# Fitting a minibinder to an acidic hydrolase surface

How does a small protein grip a surface crowded with carboxylates? This site on an Actinomycetes hydrolase mixes aspartate and glutamate, which are costly to pull out of water, with nonpolar side chains and exposed backbone. The structures and binding effects described here all come from computation rather than measurement.

Target sequence: MSINRVIIVHGFGAGVDDHWFPWLADAVDAERIALPESRDPREDPWTSTLVSAFGDVDENTTIVAHSLGCVASIRALSATLSPDGRLGRFVAVAPFARTLQPVGEPDLDAFIESGLPAFLSGIDVASVGRQIIDRHVLRSDDDPVVDATASDEFADLLATTSLVVPGAGHFLADDGVTRLDEVVRLLR

Starting binder: MDLTGKTLRQLLVVRFRFRRMARKLRIGGDAQFGYSDYTPEEFEVVAQRADPKWKQLQAAIQEAMA

In silico complex, binder last:
Amino acid sequence: MSINRVIIVHGFGAGVDDHWFPWLADAVDAERIALPESRDPREDPWTSTLVSAFGDVDENTTIVAHSLGCVASIRALSATLSPDGRLGRFVAVAPFARTLQPVGEPDLDAFIESGLPAFLSGIDVASVGRQIIDRHVLRSDDDPVVDATASDEFADLLATTSLVVPGAGHFLADDGVTRLDEVVRLLR
Amino acid sequence: MDLTGKTLRQLLVVRFRFRRMARKLRIGGDAQFGYSDYTPEEFEVVAQRADPKWKQLQAAIQEAMA
């Protein structure tokens, strides 16, 4: 399989060098987008950055997104794809399209309460999903941040099913996830 | 830590916060992202040292998942 362009989109509180992102970037020669103020994310700057970095995506482009990066990417795709445009592949890792319960971490909990609604407002995952040729969702069976049902709902909206990666937690380095072979297998 | 009566999600949240605290202790308490050198085994050792009930937590999670 020849993949012309692979783009990695991180989530809340992360950057380009976190978790499995540098490992994946090296494995498949992916771009990594650095999103602004990732510990206090704001919808407008994130959408602007993603739209600019995506440029003219097409059927030879793959986006691999983690957590908040999933809805942020969907929003940016909605803003940039023409009605007849297509994205080749979207791999959503621990995605959600609804609000989350607090986890006892002050910065994340504050974002869930005050910042997250803007990222979710008006999003139509299913509509964007109809412009994506190859759609995948990965989730774990033990994620405390994003409930399994939230990721399964996201998969349903994309007209696909979740691939369960046992024991991966929220796919963080803190969970021991510094490589993610399941994604590489999906890109081949 | 008191694990009595916790749901699976509550146990997983305890583990999440414990792992983040252990990482903060190792890197001087700053929640810097980009630190990627922990193996799963290294995380377990750090977590065990920070709270001696780590093994009890993991066992409770496994039972709740069964």

Each variant is made from the parent, the best design so far. Edits are always in the binder, and target residues are identified as such.

## F33Y and F43K

Is the F33Y, F43K variant better than the parent for binding, worse, or the same?

Prediction: Worse. Loop residue F33 rests against target R39, a contact that Y33 does not hold. Position 43, in the second helix, has no lasting contact as either phenylalanine or lysine. The effects of the two edits cannot be separated, and the starting design remains the parent.

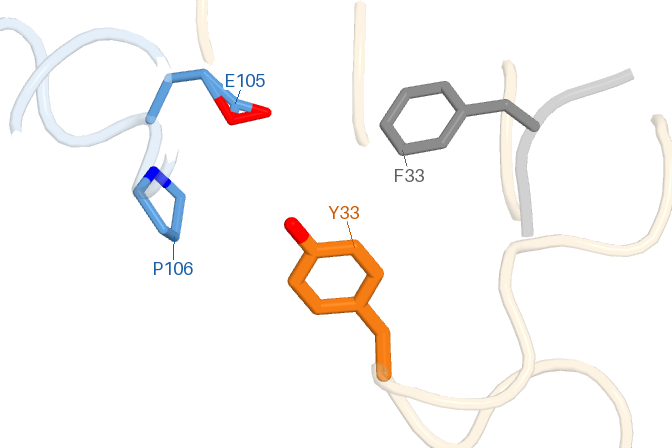
F33Y near target E105 and P106, with the old binder laid onto the new pose, the old side chain gray, the new one orange and target residues blue. Dashes in these pictures mark polar contacts in a single prediction; the description keeps to bonds found in a majority of the models.

## R23Y, G29D, F33Y and P40L

Are R23Y, G29D, F33Y and P40L likely to reinforce the interaction?

Prediction: Yes, it is likely reinforced. In the first helix, Y23 gives up arginine's salt bridge with target D174 and lies against target A173 and D174. L40 reaches target D174, D175 and G176, which proline did not. Neither D29 nor Y33 holds a contact.

Elsewhere, R20 moves its salt bridge from target E105 to D174, and R9 gains a hydrogen bond to the backbone of target P144. The gain may come from adding packing while keeping that aspartate paired. All four edits carry forward.

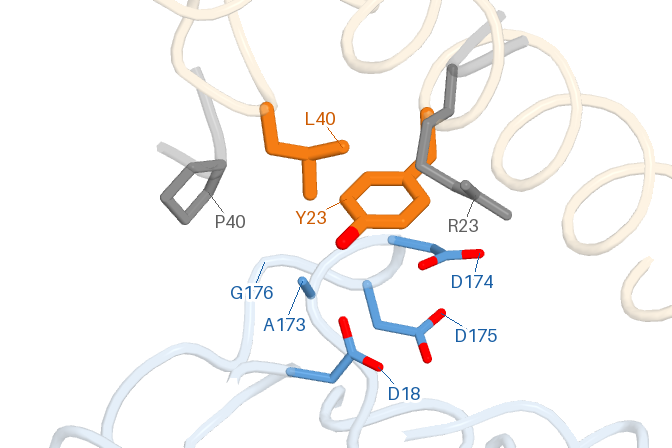
R23Y and P40L beside target A173, D174, D175 and G176.

## R9A, L12F, R15G and Y23H

How does the R9A, L12F, R15G, Y23H variant bind compared with the parent?

Prediction: It binds far more weakly, and no reliable pose emerges. In the parent, R9 hydrogen-bonds to the backbone of target P102 and P144, while R15 pairs with target D142. Alanine and glycine cannot replace those side chains. The other edits alter the shapes at L12, against target D142 and P144, and at Y23. Any of these changes could contribute, and none is kept.

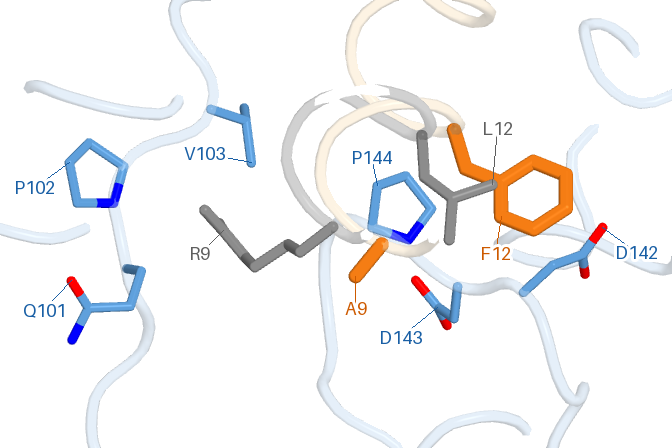
R9A and L12F laid onto the parent's pose, near target Q101, P102, D142 and P144.

## R17N and R20F

How would R17N and R20F change engagement with the target?

Prediction: They weaken it greatly. The parent's R17 touches target G104, and R20 forms a salt bridge with target D174. The variant cannot be placed with confidence, but removing two positive charges beside an acidic surface is a plausible cause. The parent stays.

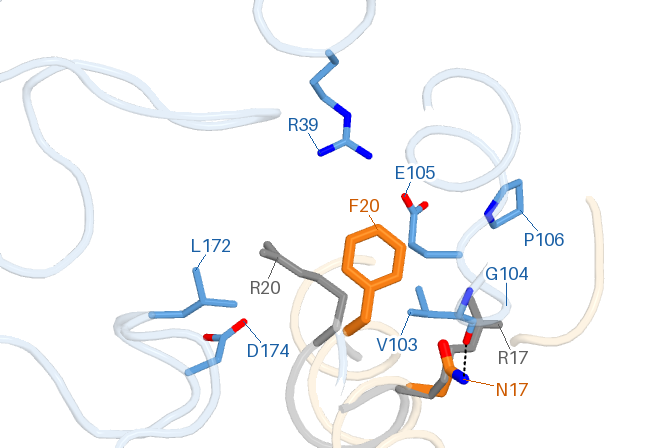
R17N and R20F with target G104, E105 and D174.

## L12V, R15A, F16N and Y23F

Can the L12V, R15A, F16N, Y23F variant out-bind the parent?

Prediction: No, it falls far short, and its position on the target is uncertain. The parent's F16 sits among target V103, E105, P144 and V145, a largely nonpolar patch that probably suits asparagine poorly. R15A also removes the charge facing target D142, while L12V shortens a packing side chain and Y23F drops a hydroxyl. All four are set aside.

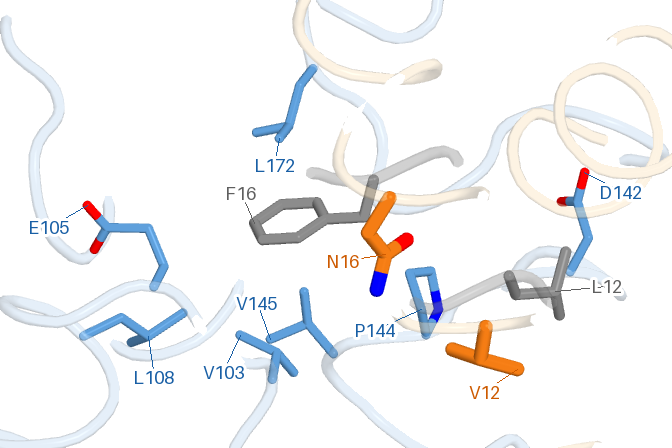
F16N and L12V laid onto the parent's pose, near target V103, D142, P144 and V145.

## F16L, R17K, R20P and Y23F

For binding, is the F16L, R17K, R20P, Y23F variant better, worse, or the same?

Prediction: Far worse, with no dependable pose to inspect. Proline removes the R20 charge that pairs with target D174 and may distort the first helix, since it lacks a backbone NH. Leucine may also cover target P144 and V145 less well than F16. R17K and Y23F are chemically milder, but cannot be ruled out. The parent is retained.

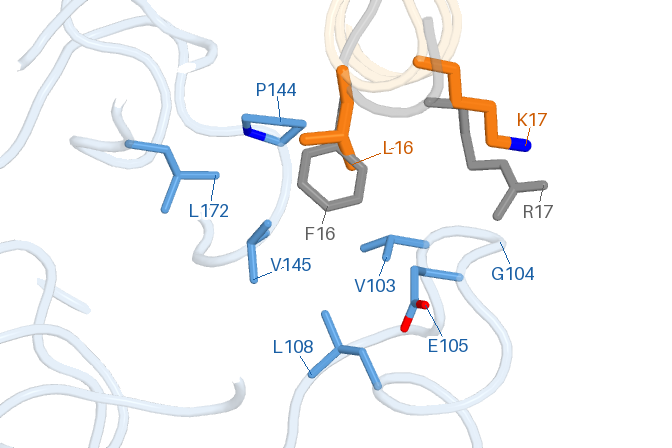
F16L and R17K with target V103, G104, P144 and V145.

## V13I, K24R, D37G and L40P

Is the interaction likely to be reinforced by V13I, K24R, D37G and L40P?

Prediction: No, it is likely left about as it is. I13 touches target V103 just as valine does, and position 37 has no lasting contact either way. R24 loses lysine's salt bridge with target E105, and P40 gives up leucine's packing against target D174, D175 and G176. Those contacts therefore seem dispensable, unless the edits offset one another. The parent is unchanged.

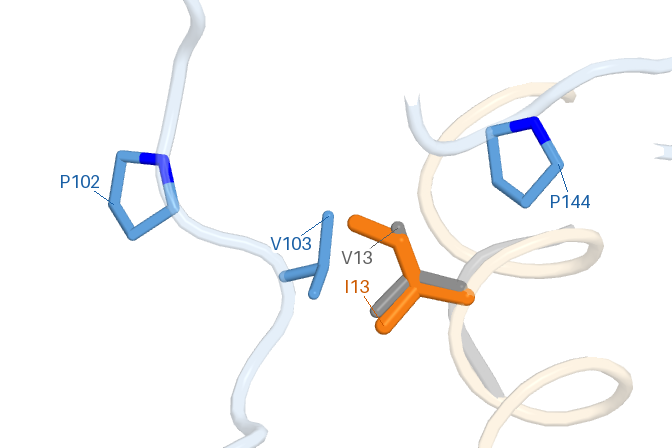
V13I beside target P102, V103 and P144.

## R17H and R49E

How does the R17H, R49E variant bind relative to the parent?

Prediction: It binds more tightly. Where R17 only leans on target G104, H17 also touches target E105 and hydrogen-bonds to the backbone of target V103. The compact ring may fit this loop more closely. Position 49 has no lasting contact before or after, although an indirect contribution remains possible. Both edits carry forward.

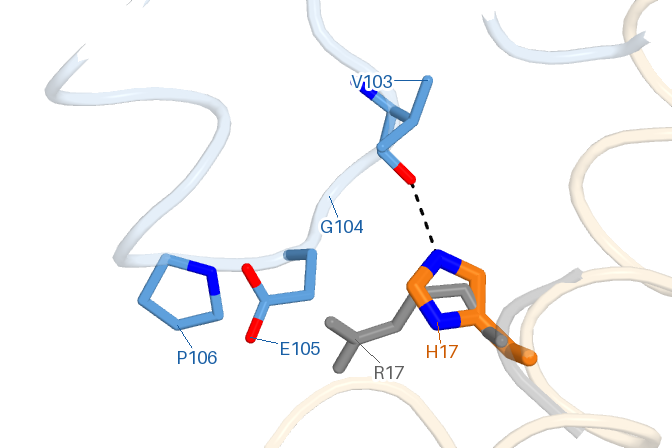
R17H beside target V103, G104, E105 and P106.

## R15Q and Y23A

What would R15Q and Y23A do to the binder's engagement?

Prediction: They weaken it sharply. Q15 still hydrogen-bonds to target D142, but loses arginine's salt bridge and backbone bond there. A23 touches target D174 without reaching target A173 as tyrosine does. F16 also loses touch with target V145. A neutral amide and a methyl group together seem to offer too little charge and surface, and neither edit is kept.

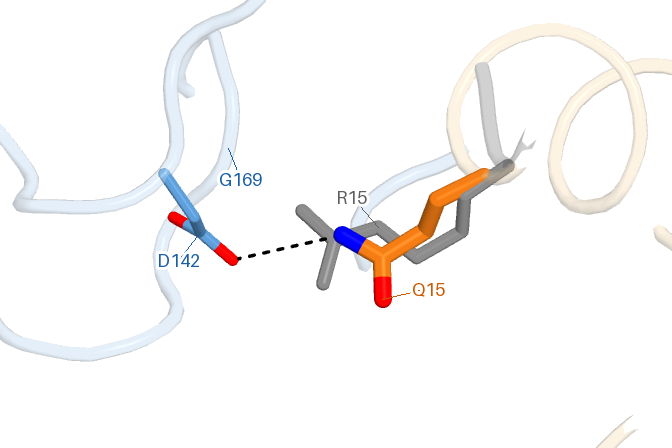
R15Q with target D142 and G169.

## V13L and F16V

Can a variant with V13L and F16V bind more tightly than the parent?

Prediction: No, it falls far short. L13 keeps its contact with target V103 and adds target P144. However, V16 only grazes that proline, whereas F16 covers it along with target V145. The binder shifts, and H17 loses its hold on the target loop. Valine is probably too short to stand in for the ring. The parent stays.

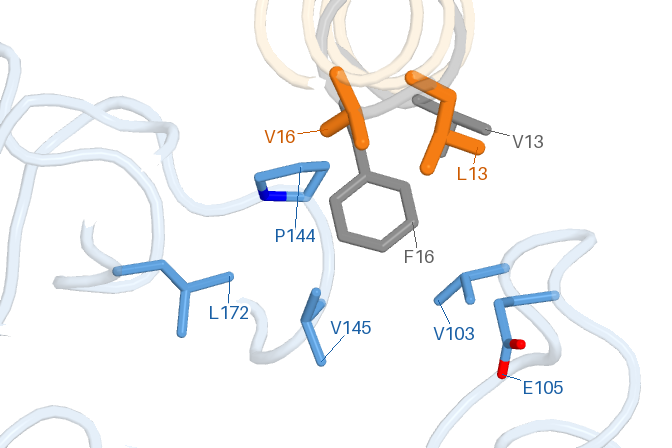
F16V and V13L with target V103, P144 and V145.

## T4S and F16I

Does the T4S, F16I variant bind better than the parent, worse, or the same?

Prediction: Far worse, and no credible pose results. Loop residue T4 has no lasting target contact in the parent, so suspicion falls on replacing F16 against target P144 and V145. Isoleucine is nonpolar too, which suggests that the ring's size and flat shape matter. Both edits are dropped.

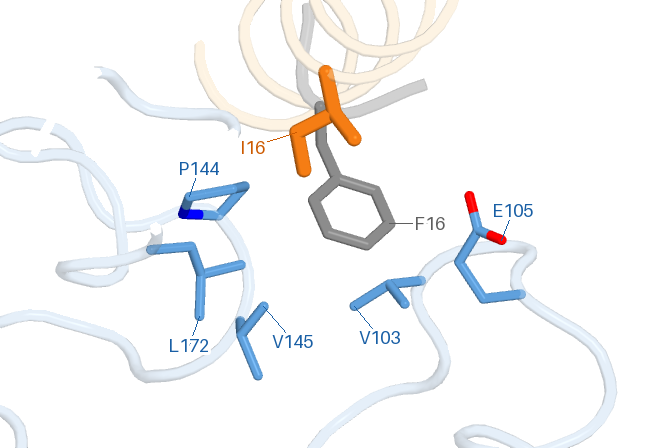
F16I with target V103, E105, P144 and V145.

## H17W and R19H

Are H17W and R19H likely to reinforce binding?

Prediction: No, it is likely undermined severely. W17 preserves histidine's contacts, including the hydrogen bond to the backbone of target V103. H19 offers only a hydrogen bond to target D175, where R19 makes a salt bridge and also lies against target D174. The shorter, mostly neutral side chain at 19 is the likelier cause, though tryptophan's bulk may contribute. Neither edit is adopted.

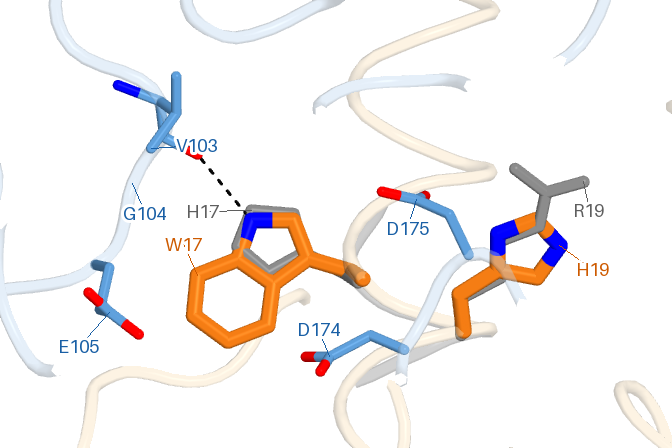
H17W and R19H with target V103, G104, E105, D174 and D175.

## R15S and Y23S

How does binding by the R15S, Y23S variant compare with the parent's?

Prediction: It is far weaker, and the pose is unresolved. Serine lacks the reach and charge that R15 brings to target D142, as well as the broad face that Y23 lays on target A173 and D174. This echoes R15Q with Y23A, again without separating the two positions. The parent is retained.

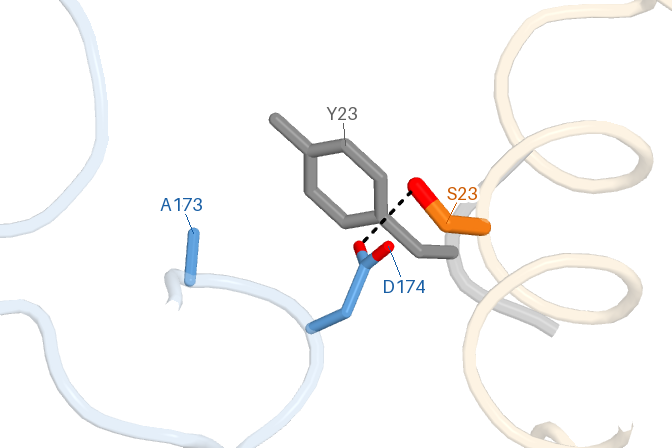
Y23S beside target A173 and D174.

## R9M and R19E

How would R9M and R19E alter engagement with the target?

Prediction: They weaken it greatly, leaving no trustworthy pose. Methionine's side chain cannot donate the hydrogen bonds that R9 makes to the backbone of target Q101, P102 and P144. Glutamate at 19 would probably repel target D175, arginine's salt-bridge partner. Both edits are set aside.

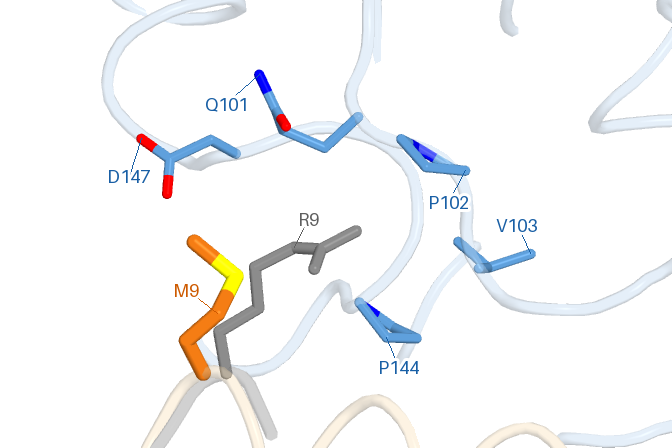
R9M laid onto the parent's pose, near target Q101, P102 and P144.

## F43K and L57A

Can the F43K, L57A variant out-bind the parent?

Prediction: Yes, by a wide margin. Both positions lie in the second helix, and neither holds a target contact before or after, so their own contacts do not explain it. Elsewhere, F16 gains target L108, R20 pairs with target D107, and H17 moves its hydrogen bond from target V103 to E105. V13 leaves target V103, and R9 loses its bond to target Q101.

The edits may change how the helices settle together. F43K also appears in a variant predicted to bind worse, so its value may depend on context, or L57A may drive the gain. Both carry forward.

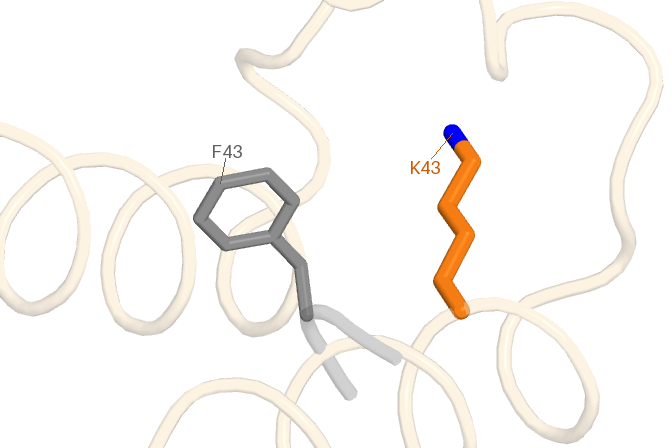
F43K with the old binder laid onto the new pose and no target residue close enough to draw.

## What does this target want from a binder?

The best design overall carries R17H, R23Y, G29D, F33Y, P40L, F43K, R49E and L57A. It is predicted to bind far better than the start, with a confidently modelled interface.

Final binder: MDLTGKTLRQLLVVRFHFRRMAYKLRIGDDAQYGYSDYTLEEKEVVAQEADPKWKQAQAAIQEAMA

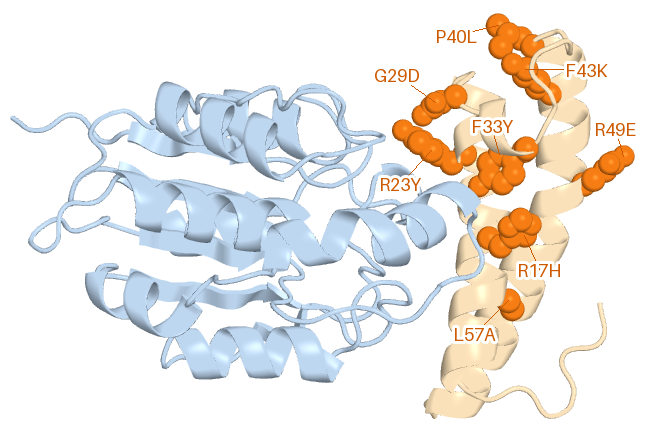
The final complex, with the target pale blue, the binder pale orange and side chains that differ from the start as orange spheres.

The predictions favor a first helix with an aromatic center flanked by arginines. F16 covers the patch around target V103, L108, P144 and V145, with nonpolar L12 alongside. R9 donates hydrogen bonds to the target backbone, while R15 pairs with target D142, R19 with target D175, and R20 with target E105 and D107.

They also favor designs with histidine at 17, beside target E105, and tyrosine at 23, against target A173 and D174. In the final model the binder's loop joins in: D29 pairs with target R39, and Q32 and Y33 hydrogen-bond to target E105.

The predictions argue against aliphatic or small polar residues at 16, small ones at 23, proline within the first helix, and loss of arginine at 9, 15, 19 or 20. Because every variant combines edits, each of these preferences remains an inference.